Researcher: This site on the YcfA-like protein asks a binder to cover exposed hydrophobic side chains on beta strands while accommodating the charged residues, mostly basic, around them.

The target sequence is: MSKLSICDSKTMIKILMLLGFKELRQKGSHKFFINDKGLTTVIPVHNEDLTRGLIRKILKDINITIDEYEKLKKSI

The starting binder, a nanobody, is: EVQLVESGGGLVQPGRSLTLSCAASGFDVEDYILGWYRQAPGKQRELVAAISGGKTTYADSVKGRFTISRDNAKNSIYLQMNSLRPEDTALYYCAAIEFLSERRYWGQGTQVTVSS

Co-folded model of the target and the binder:
């Protein structure tokens, strides 16, 4: 089981786009993403890294495993 | 509190048009993403179109044929479906997704059947 590594919001957004997610709305610092399957997630956009708790929540929203996330992160 | 009521479904011939309506109540549209989803028998529910803050997105399978719109005064959204195909046959659901909590509310659905 891969150890969850942290990333910033820009990296997470790139991962979302590789997975077919599109930004639909921004409210304040938060961006809402949706894909063709209708999965959704919200990303806070700051210059800081995302917390591990938030990363786990996002991975659950977009239905990918930690192993898949780590592979995608390395491909960027 | 949050209610979504779909209407406008029916049986239509291929190539024809149909407009779906969804009346929403119990929420401020500014705080929600509104959209249409569909589910054909034996398949997973999929996104058709969504709208928020004047921005729209469409599933690739309907792009150029379907148009989502919103009328804030009537607290309603619409789906204009042109050039209908048998593959568009499905139960169509209106959905409201609360922005930050991401909680989803669904209507009961309206059936669209495209058949000769």
């Amino acid at each position: 089981m891969s150890k969850l590594s942290i990333c910033d919001s820009k990296t997470m957004i790139k991962i979302l786009m590789l997975l077919g997610f599109k930004e639909l709305r921004q409210k304040g610092s938060h961006k809402f993403f949706i894909n063709d399957k209708g999965l959704t997630t919200v990303i806070p956009v700051h210059n800081e890294d995302l917390t591990r708790g938030l990363i786990r929540k996002i991975l659950k929203d977009i239905n990918i495993t930690i192993d898949e996330y780590e592979k995608l992160k390395k491909s960027i | 509190e949050v209610q979504l009521v779909e209407s406008g479904g029916g049986l239509v011939q291929p190539g024809r048009s149909l407009t779906l309506s969804c009346a929403a109540s119990g929420f401020d549209v500014e705080d929600y993403i509104l959209g249409w989803y569909r589910q054909a028998p034996g398949k997973q529910r999929e996104l058709v179109a969504a709208i928020s803050g004047g921005k729209t997105t469409y599933a690739d399978s309907v792009k150029g044929r379907f148009t989502i719109s919103r009328d804030n005064a009537k607290n309603s959204i619409y789906l204009q479906m042109n050039s209908l195909r048998p593959e568009d046959t499905a139960l169509y659901y209106c959905a409201a997704i609360e922005f930050l909590s991401e909680r989803r509310y669904w209507g009961q659905g309206t059936q669209v059947t495209v058949s000769s």

Modeller: Every structure and binding outcome here is computed rather than measured. Residues are numbered sequentially along each chain, not by an antibody scheme.

Researcher: Each round mutates the current lead, the best binder so far. If the starting design takes serine 52 to aspartate in CDR2, which way would binding move?

Modeller: Downward, the prediction says. Ser52 lies against target Leu24 and Arg25 and hydrogen bonds to the arginine. Aspartate makes that a salt bridge, but perhaps pays more to shed its water than the pairing returns.

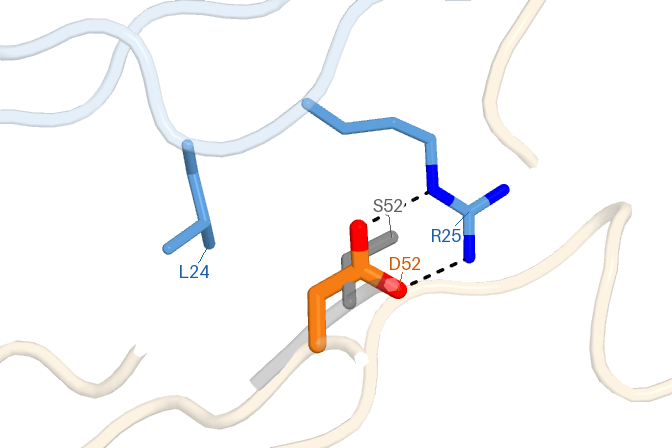
Serine 52 to aspartate, with the old side chain gray, the new one orange, and target Leu24 and Arg25 blue. Here and below, any dashes link polar atoms that lie close in one sampled model; the text follows the consensus of the predictions, so the two can differ.

Researcher: What's the effect of serine 52 to glutamine?

Modeller: Negative, as modelled. Glutamine still meets target Leu24 and Arg25 but loses the hydrogen bond. Its amide may reach too far to replace the short hydroxyl.

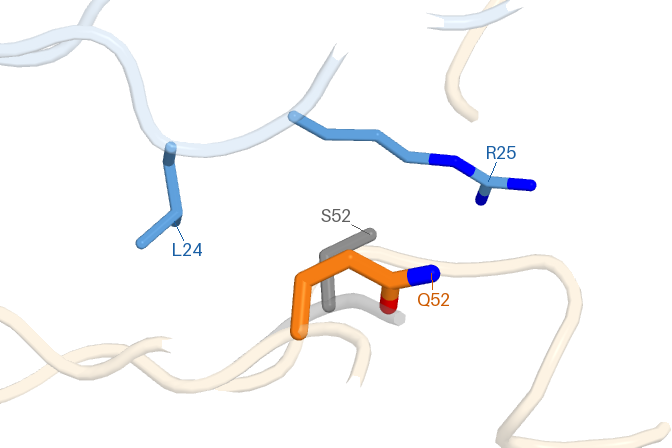
Serine 52 to glutamine, beside target Leu24 and Arg25.

Researcher: Judge phenylalanine 99 to tyrosine in CDR3: does binding drop?

Modeller: Yes, predicted binding drops. Phe99 nestles among target Arg25, Gln26, Lys27, His30 and Phe32. Tyrosine hydrogen bonds to the backbone of Lys27 and His30 but gives up packing with Gln26 and His30, suggesting that the hydroxyl unsettles the ring.

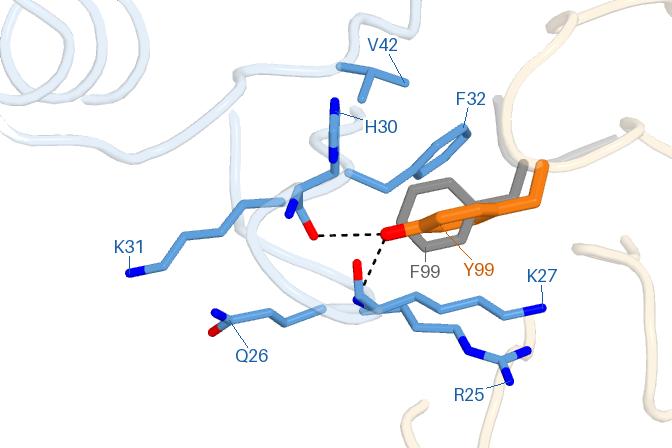
Phenylalanine 99 to tyrosine, among target Arg25, Gln26, Lys27, His30 and Phe32.

Researcher: Suppose we take phenylalanine 99 to valine. Where does binding go?

Modeller: Probably nowhere; the prediction stays flat. Valine keeps only target Arg25, while binder Leu100 picks up target Lys27, which may compensate. The current lead retains phenylalanine.

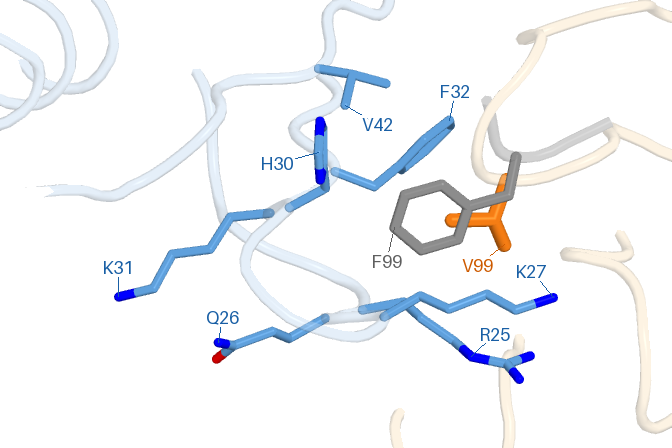
Phenylalanine 99 to valine, among target Arg25, Gln26, Lys27, His30 and Phe32.

Researcher: What's the effect of glycine 53 to aspartate in CDR2?

Modeller: Neutral, by prediction. Glycine only grazes target Arg25, whereas aspartate packs against it and forms a salt bridge. Competition from water may cancel the benefit, and glycine stays.

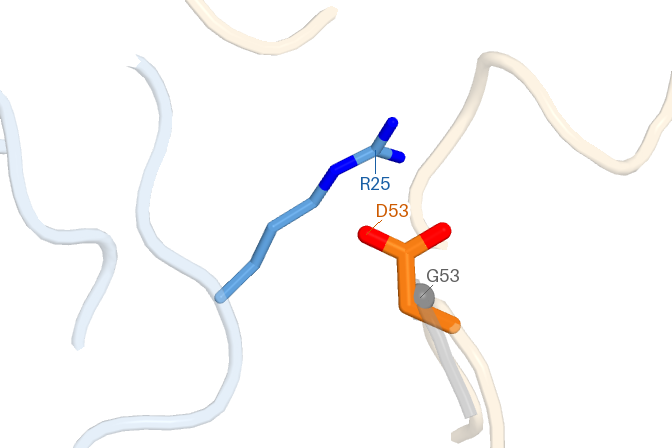
Glycine 53 to aspartate, beside target Arg25.

Researcher: Does binding drop with isoleucine 33 to valine in CDR1?

Modeller: No, it is predicted to hold steady. Isoleucine spans target Leu24 and Phe32, and the shorter valine reaches only Phe32. The Leu24 contact seems dispensable, though the mutation isn't kept.

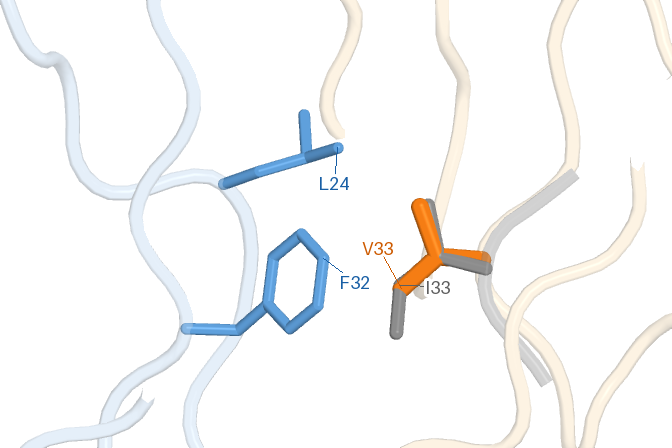
Isoleucine 33 to valine, with target Leu24 and Phe32.

Researcher: Which way would threonine 57 to valine, in CDR2, move binding?

Modeller: Neither way, as computed. Replacing the hydroxyl with a methyl shifts packing from target Leu24 to Lys22 and Ile34, apparently an even trade. The starting design remains the current lead.

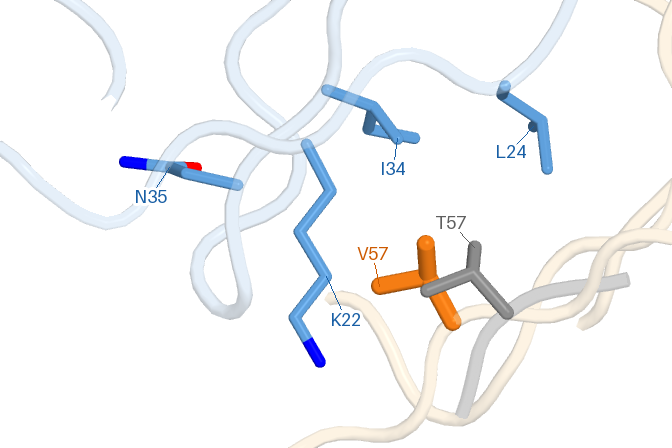
Threonine 57 to valine, with target Lys22, Leu24 and Ile34.

Researcher: What does serine 52 to phenylalanine do?

Modeller: Negative is the prediction. The ring adds target Lys27 to the Leu24 and Arg25 contacts, but the hydrogen bond goes, and binder Phe99 loses target Arg25 and Gln26. Bulk here seems to disturb the neighbouring packing.

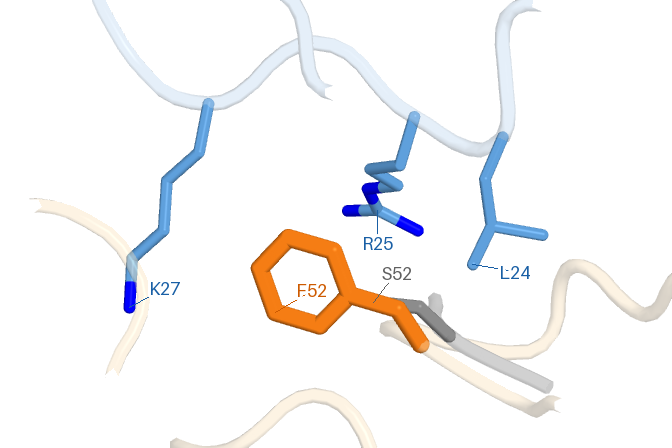
Serine 52 to phenylalanine, with target Leu24, Arg25 and Lys27.

Researcher: Judge tyrosine 58 to isoleucine in CDR2: does binding drop?

Modeller: No, predicted binding climbs, and this becomes the current lead. Tyrosine only brushes target Asp36, and isoleucine only brushes Asp36 and Lys22, so local contacts don't explain it. In CDR3, binder Glu102 gains hydrogen bonds to target Thr40 and the Thr41 backbone, possibly through a small shift in how the nanobody sits.

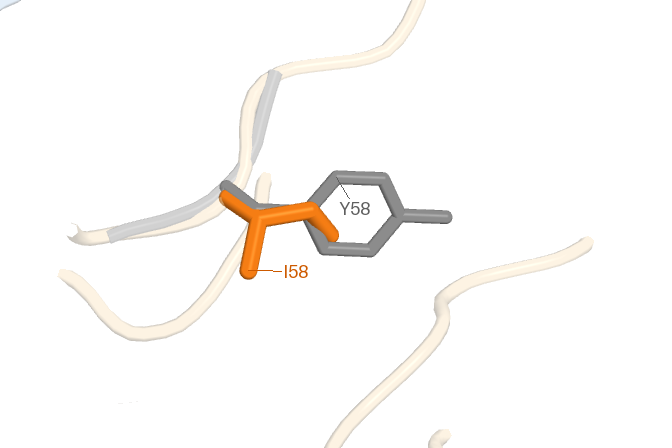
Tyrosine 58 to isoleucine, with no target residue close enough to draw.

Researcher: If that lead acquires glutamate 30 to tyrosine in CDR1, where would binding move?

Modeller: Probably nowhere, by prediction. Glu30 forms a salt bridge with target Arg25 in the starting design, but in this lead it hydrogen bonds through its backbone, as tyrosine also does. Binder Glu102 loses its new hydrogen bonds at no evident cost, so they may not explain the previous gain.

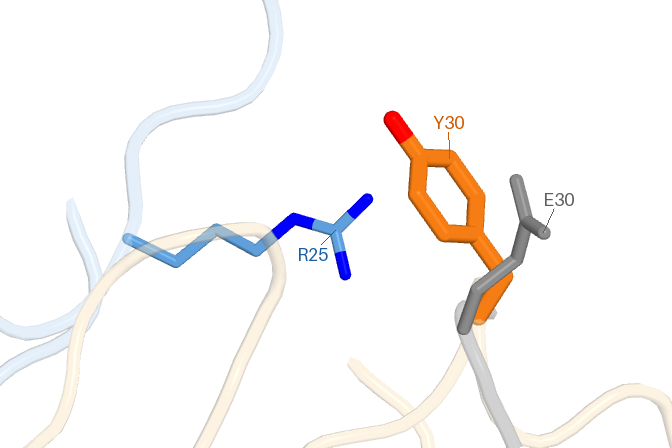
Glutamate 30 to tyrosine, beside target Arg25.

Researcher: And the effect of glutamate 30 to arginine?

Modeller: Neutral, as modelled. The backbone bond to target Arg25 survives the charge reversal, suggesting that this side chain matters little. Binder Tyr37 and Glu102 lose hydrogen bonds without changing the verdict.

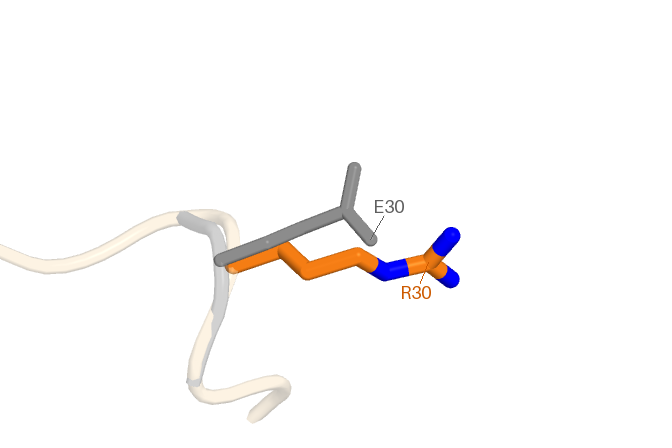
Glutamate 30 to arginine, with no target residue near enough to show.

Researcher: Does threonine 57 to isoleucine lower binding?

Modeller: No, computed binding holds steady. Isoleucine keeps target Leu24 and adds Lys22, while binder Lys55 gains a hydrogen bond to the target's Glu23 backbone. Extra hydrophobic surface seems merely tolerated, and threonine stays.

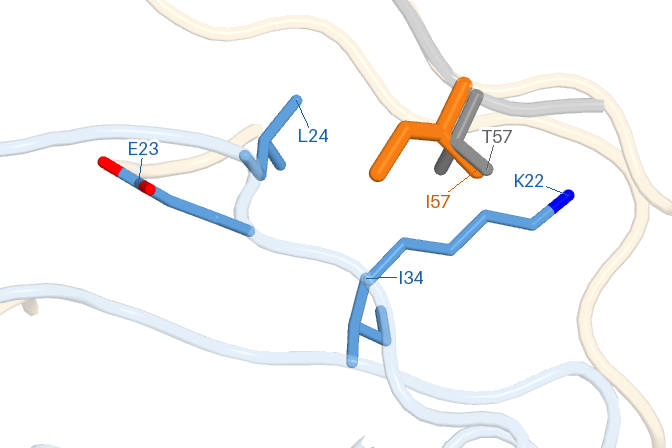
Threonine 57 to isoleucine, with target Lys22, Glu23 and Leu24.

Researcher: Where would glutamate 30 to lysine take binding?

Modeller: It is expected to stay flat. The backbone bond to target Arg25 fades to a glancing contact, and binder Glu102 loosens from target Thr40 and Thr41. Even that backbone bond appears optional.

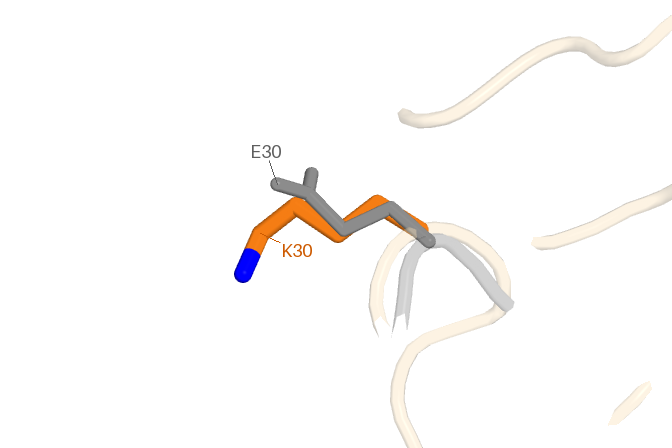
Glutamate 30 to lysine, with no target residue within drawing range.

Researcher: What's the effect of serine 52 to aspartate, now that the binder carries Ile58?

Modeller: Strongly negative, in the prediction. A salt bridge again replaces the hydrogen bond to target Arg25. However, binder Leu47 and Asp60 lose backbone hydrogen bonds to target Asp36, and binder Thr57 leaves target Leu24. Accommodating aspartate may pull that whole side out of alignment.

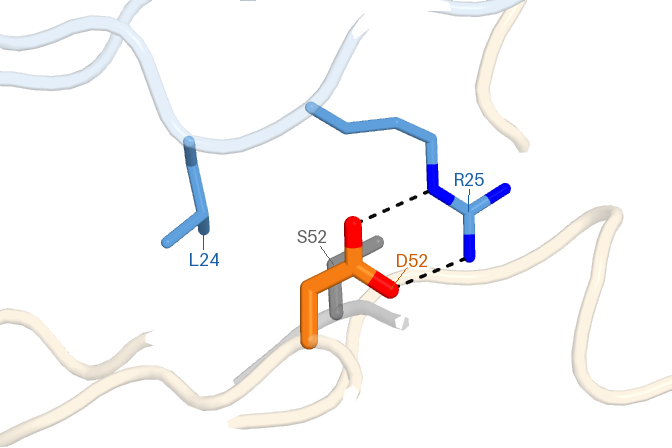
Serine 52 to aspartate, next to target Leu24 and Arg25.

Researcher: Judge arginine 104 to lysine in CDR3: does binding drop?

Modeller: No, it is predicted to climb, and Lys104 joins Ile58 in the current lead. Arginine hydrogen bonds to target Thr40 and the Gly38 backbone, whereas lysine hardly reaches either. The contacts don't explain the gain, though a slimmer cation might fit more easily.

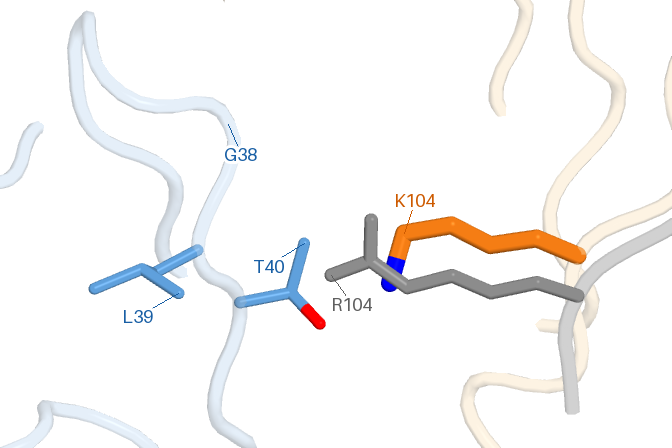
Arginine 104 to lysine, with target Gly38, Leu39 and Thr40.

Researcher: If this lead takes glutamate 30 to tyrosine, which way does binding go?

Modeller: Most likely nowhere, as computed. Glutamate now only skims target Arg25, while tyrosine packs against it and makes a backbone hydrogen bond. The closer contact brings no clear benefit, so glutamate stays.

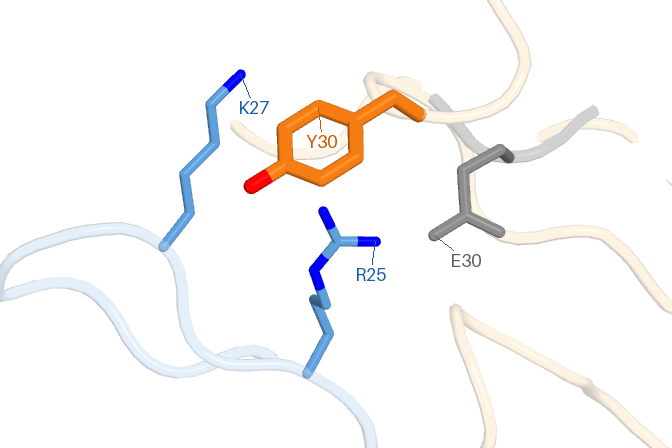
Glutamate 30 to tyrosine, with the old binder laid onto the new pose near target Arg25 and Lys27.

Researcher: What's the effect of lysine 104 to glutamate?

Modeller: Negative, by a large predicted margin. Lysine's faint contacts with target Gly38 and Thr40 give way to no stable contact. Binder Tyr37 and Glu102 lose their hydrogen bonds to those same residues, and binder Ala59 leaves target Asp36. A second carboxylate near binder Glu102 may disrupt this region through repulsion.

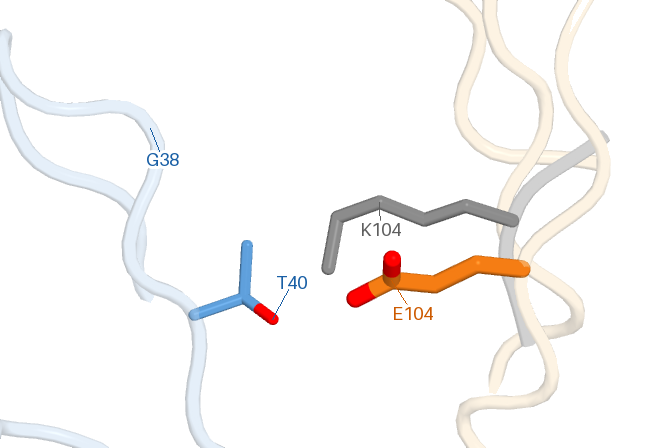
Lysine 104 to glutamate, with target Gly38 and Thr40.

Researcher: Judge glutamate 102 to glutamine in CDR3: does binding drop?

Modeller: No, modelled binding climbs, and the mutation is kept. Glutamate forms a salt bridge with target Lys57 but sits near the target's negative Asp61. Glutamine hydrogen bonds to both, while still bonding to target Thr40 and resting against Thr41 and Val42. A neutral amide both donates and accepts hydrogen bonds, which plausibly suits these opposite charges better.

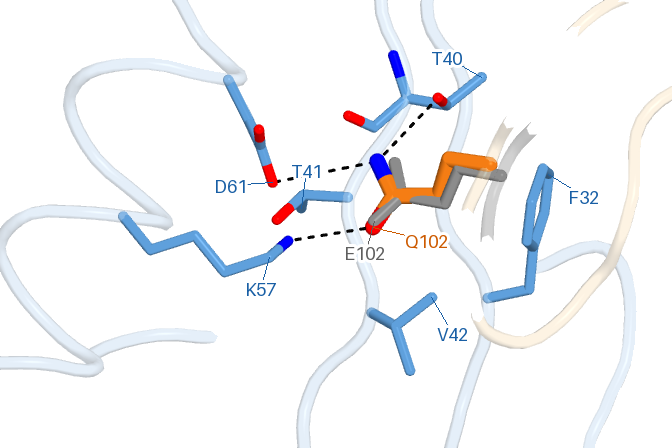
Glutamate 102 to glutamine, with target Thr40, Thr41, Val42, Lys57 and Asp61.

Researcher: Which design comes out best overall?

Modeller: The one combining tyrosine 58 to isoleucine, arginine 104 to lysine and glutamate 102 to glutamine. It is predicted to bind far better than the start, with a confidently modelled interface.

Its sequence is: EVQLVESGGGLVQPGRSLTLSCAASGFDVEDYILGWYRQAPGKQRELVAAISGGKTTIADSVKGRFTISRDNAKNSIYLQMNSLRPEDTALYYCAAIEFLSQRKYWGQGTQVTVSS

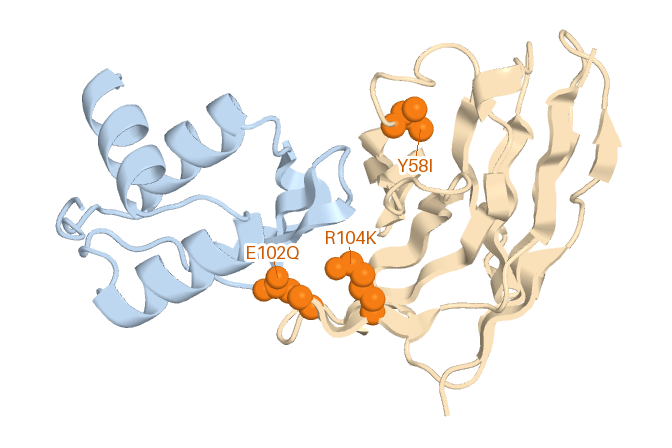
The whole final complex, with the target pale blue, the binder pale orange, and side chains that differ from the start as orange spheres.

Researcher: So what does this target want from a binder?

Modeller: The predictions favor a binder that covers target Phe32 with Ile33, Ile97 and Phe99, and target Leu24 with Ser52, Lys55 and Thr57. Framework Tyr37 and Leu47 hold the target's stretch from Ile34 to Gly38, though no mutation tests them.

Within the binder, they favor a small serine at 52, a neutral amide at 102, lysine at 104, and isoleucine over tyrosine at 58. Position 99 accepts phenylalanine or valine, both nonpolar, while 30, 33, 53 and 57 tolerate the substitutions tried without gaining from them.

They disfavor aspartate, glutamine or phenylalanine at 52, tyrosine at 99 and glutamate at 104. Although the site is rich in basic residues, none of the added acids improves predicted binding, even when it forms a salt bridge.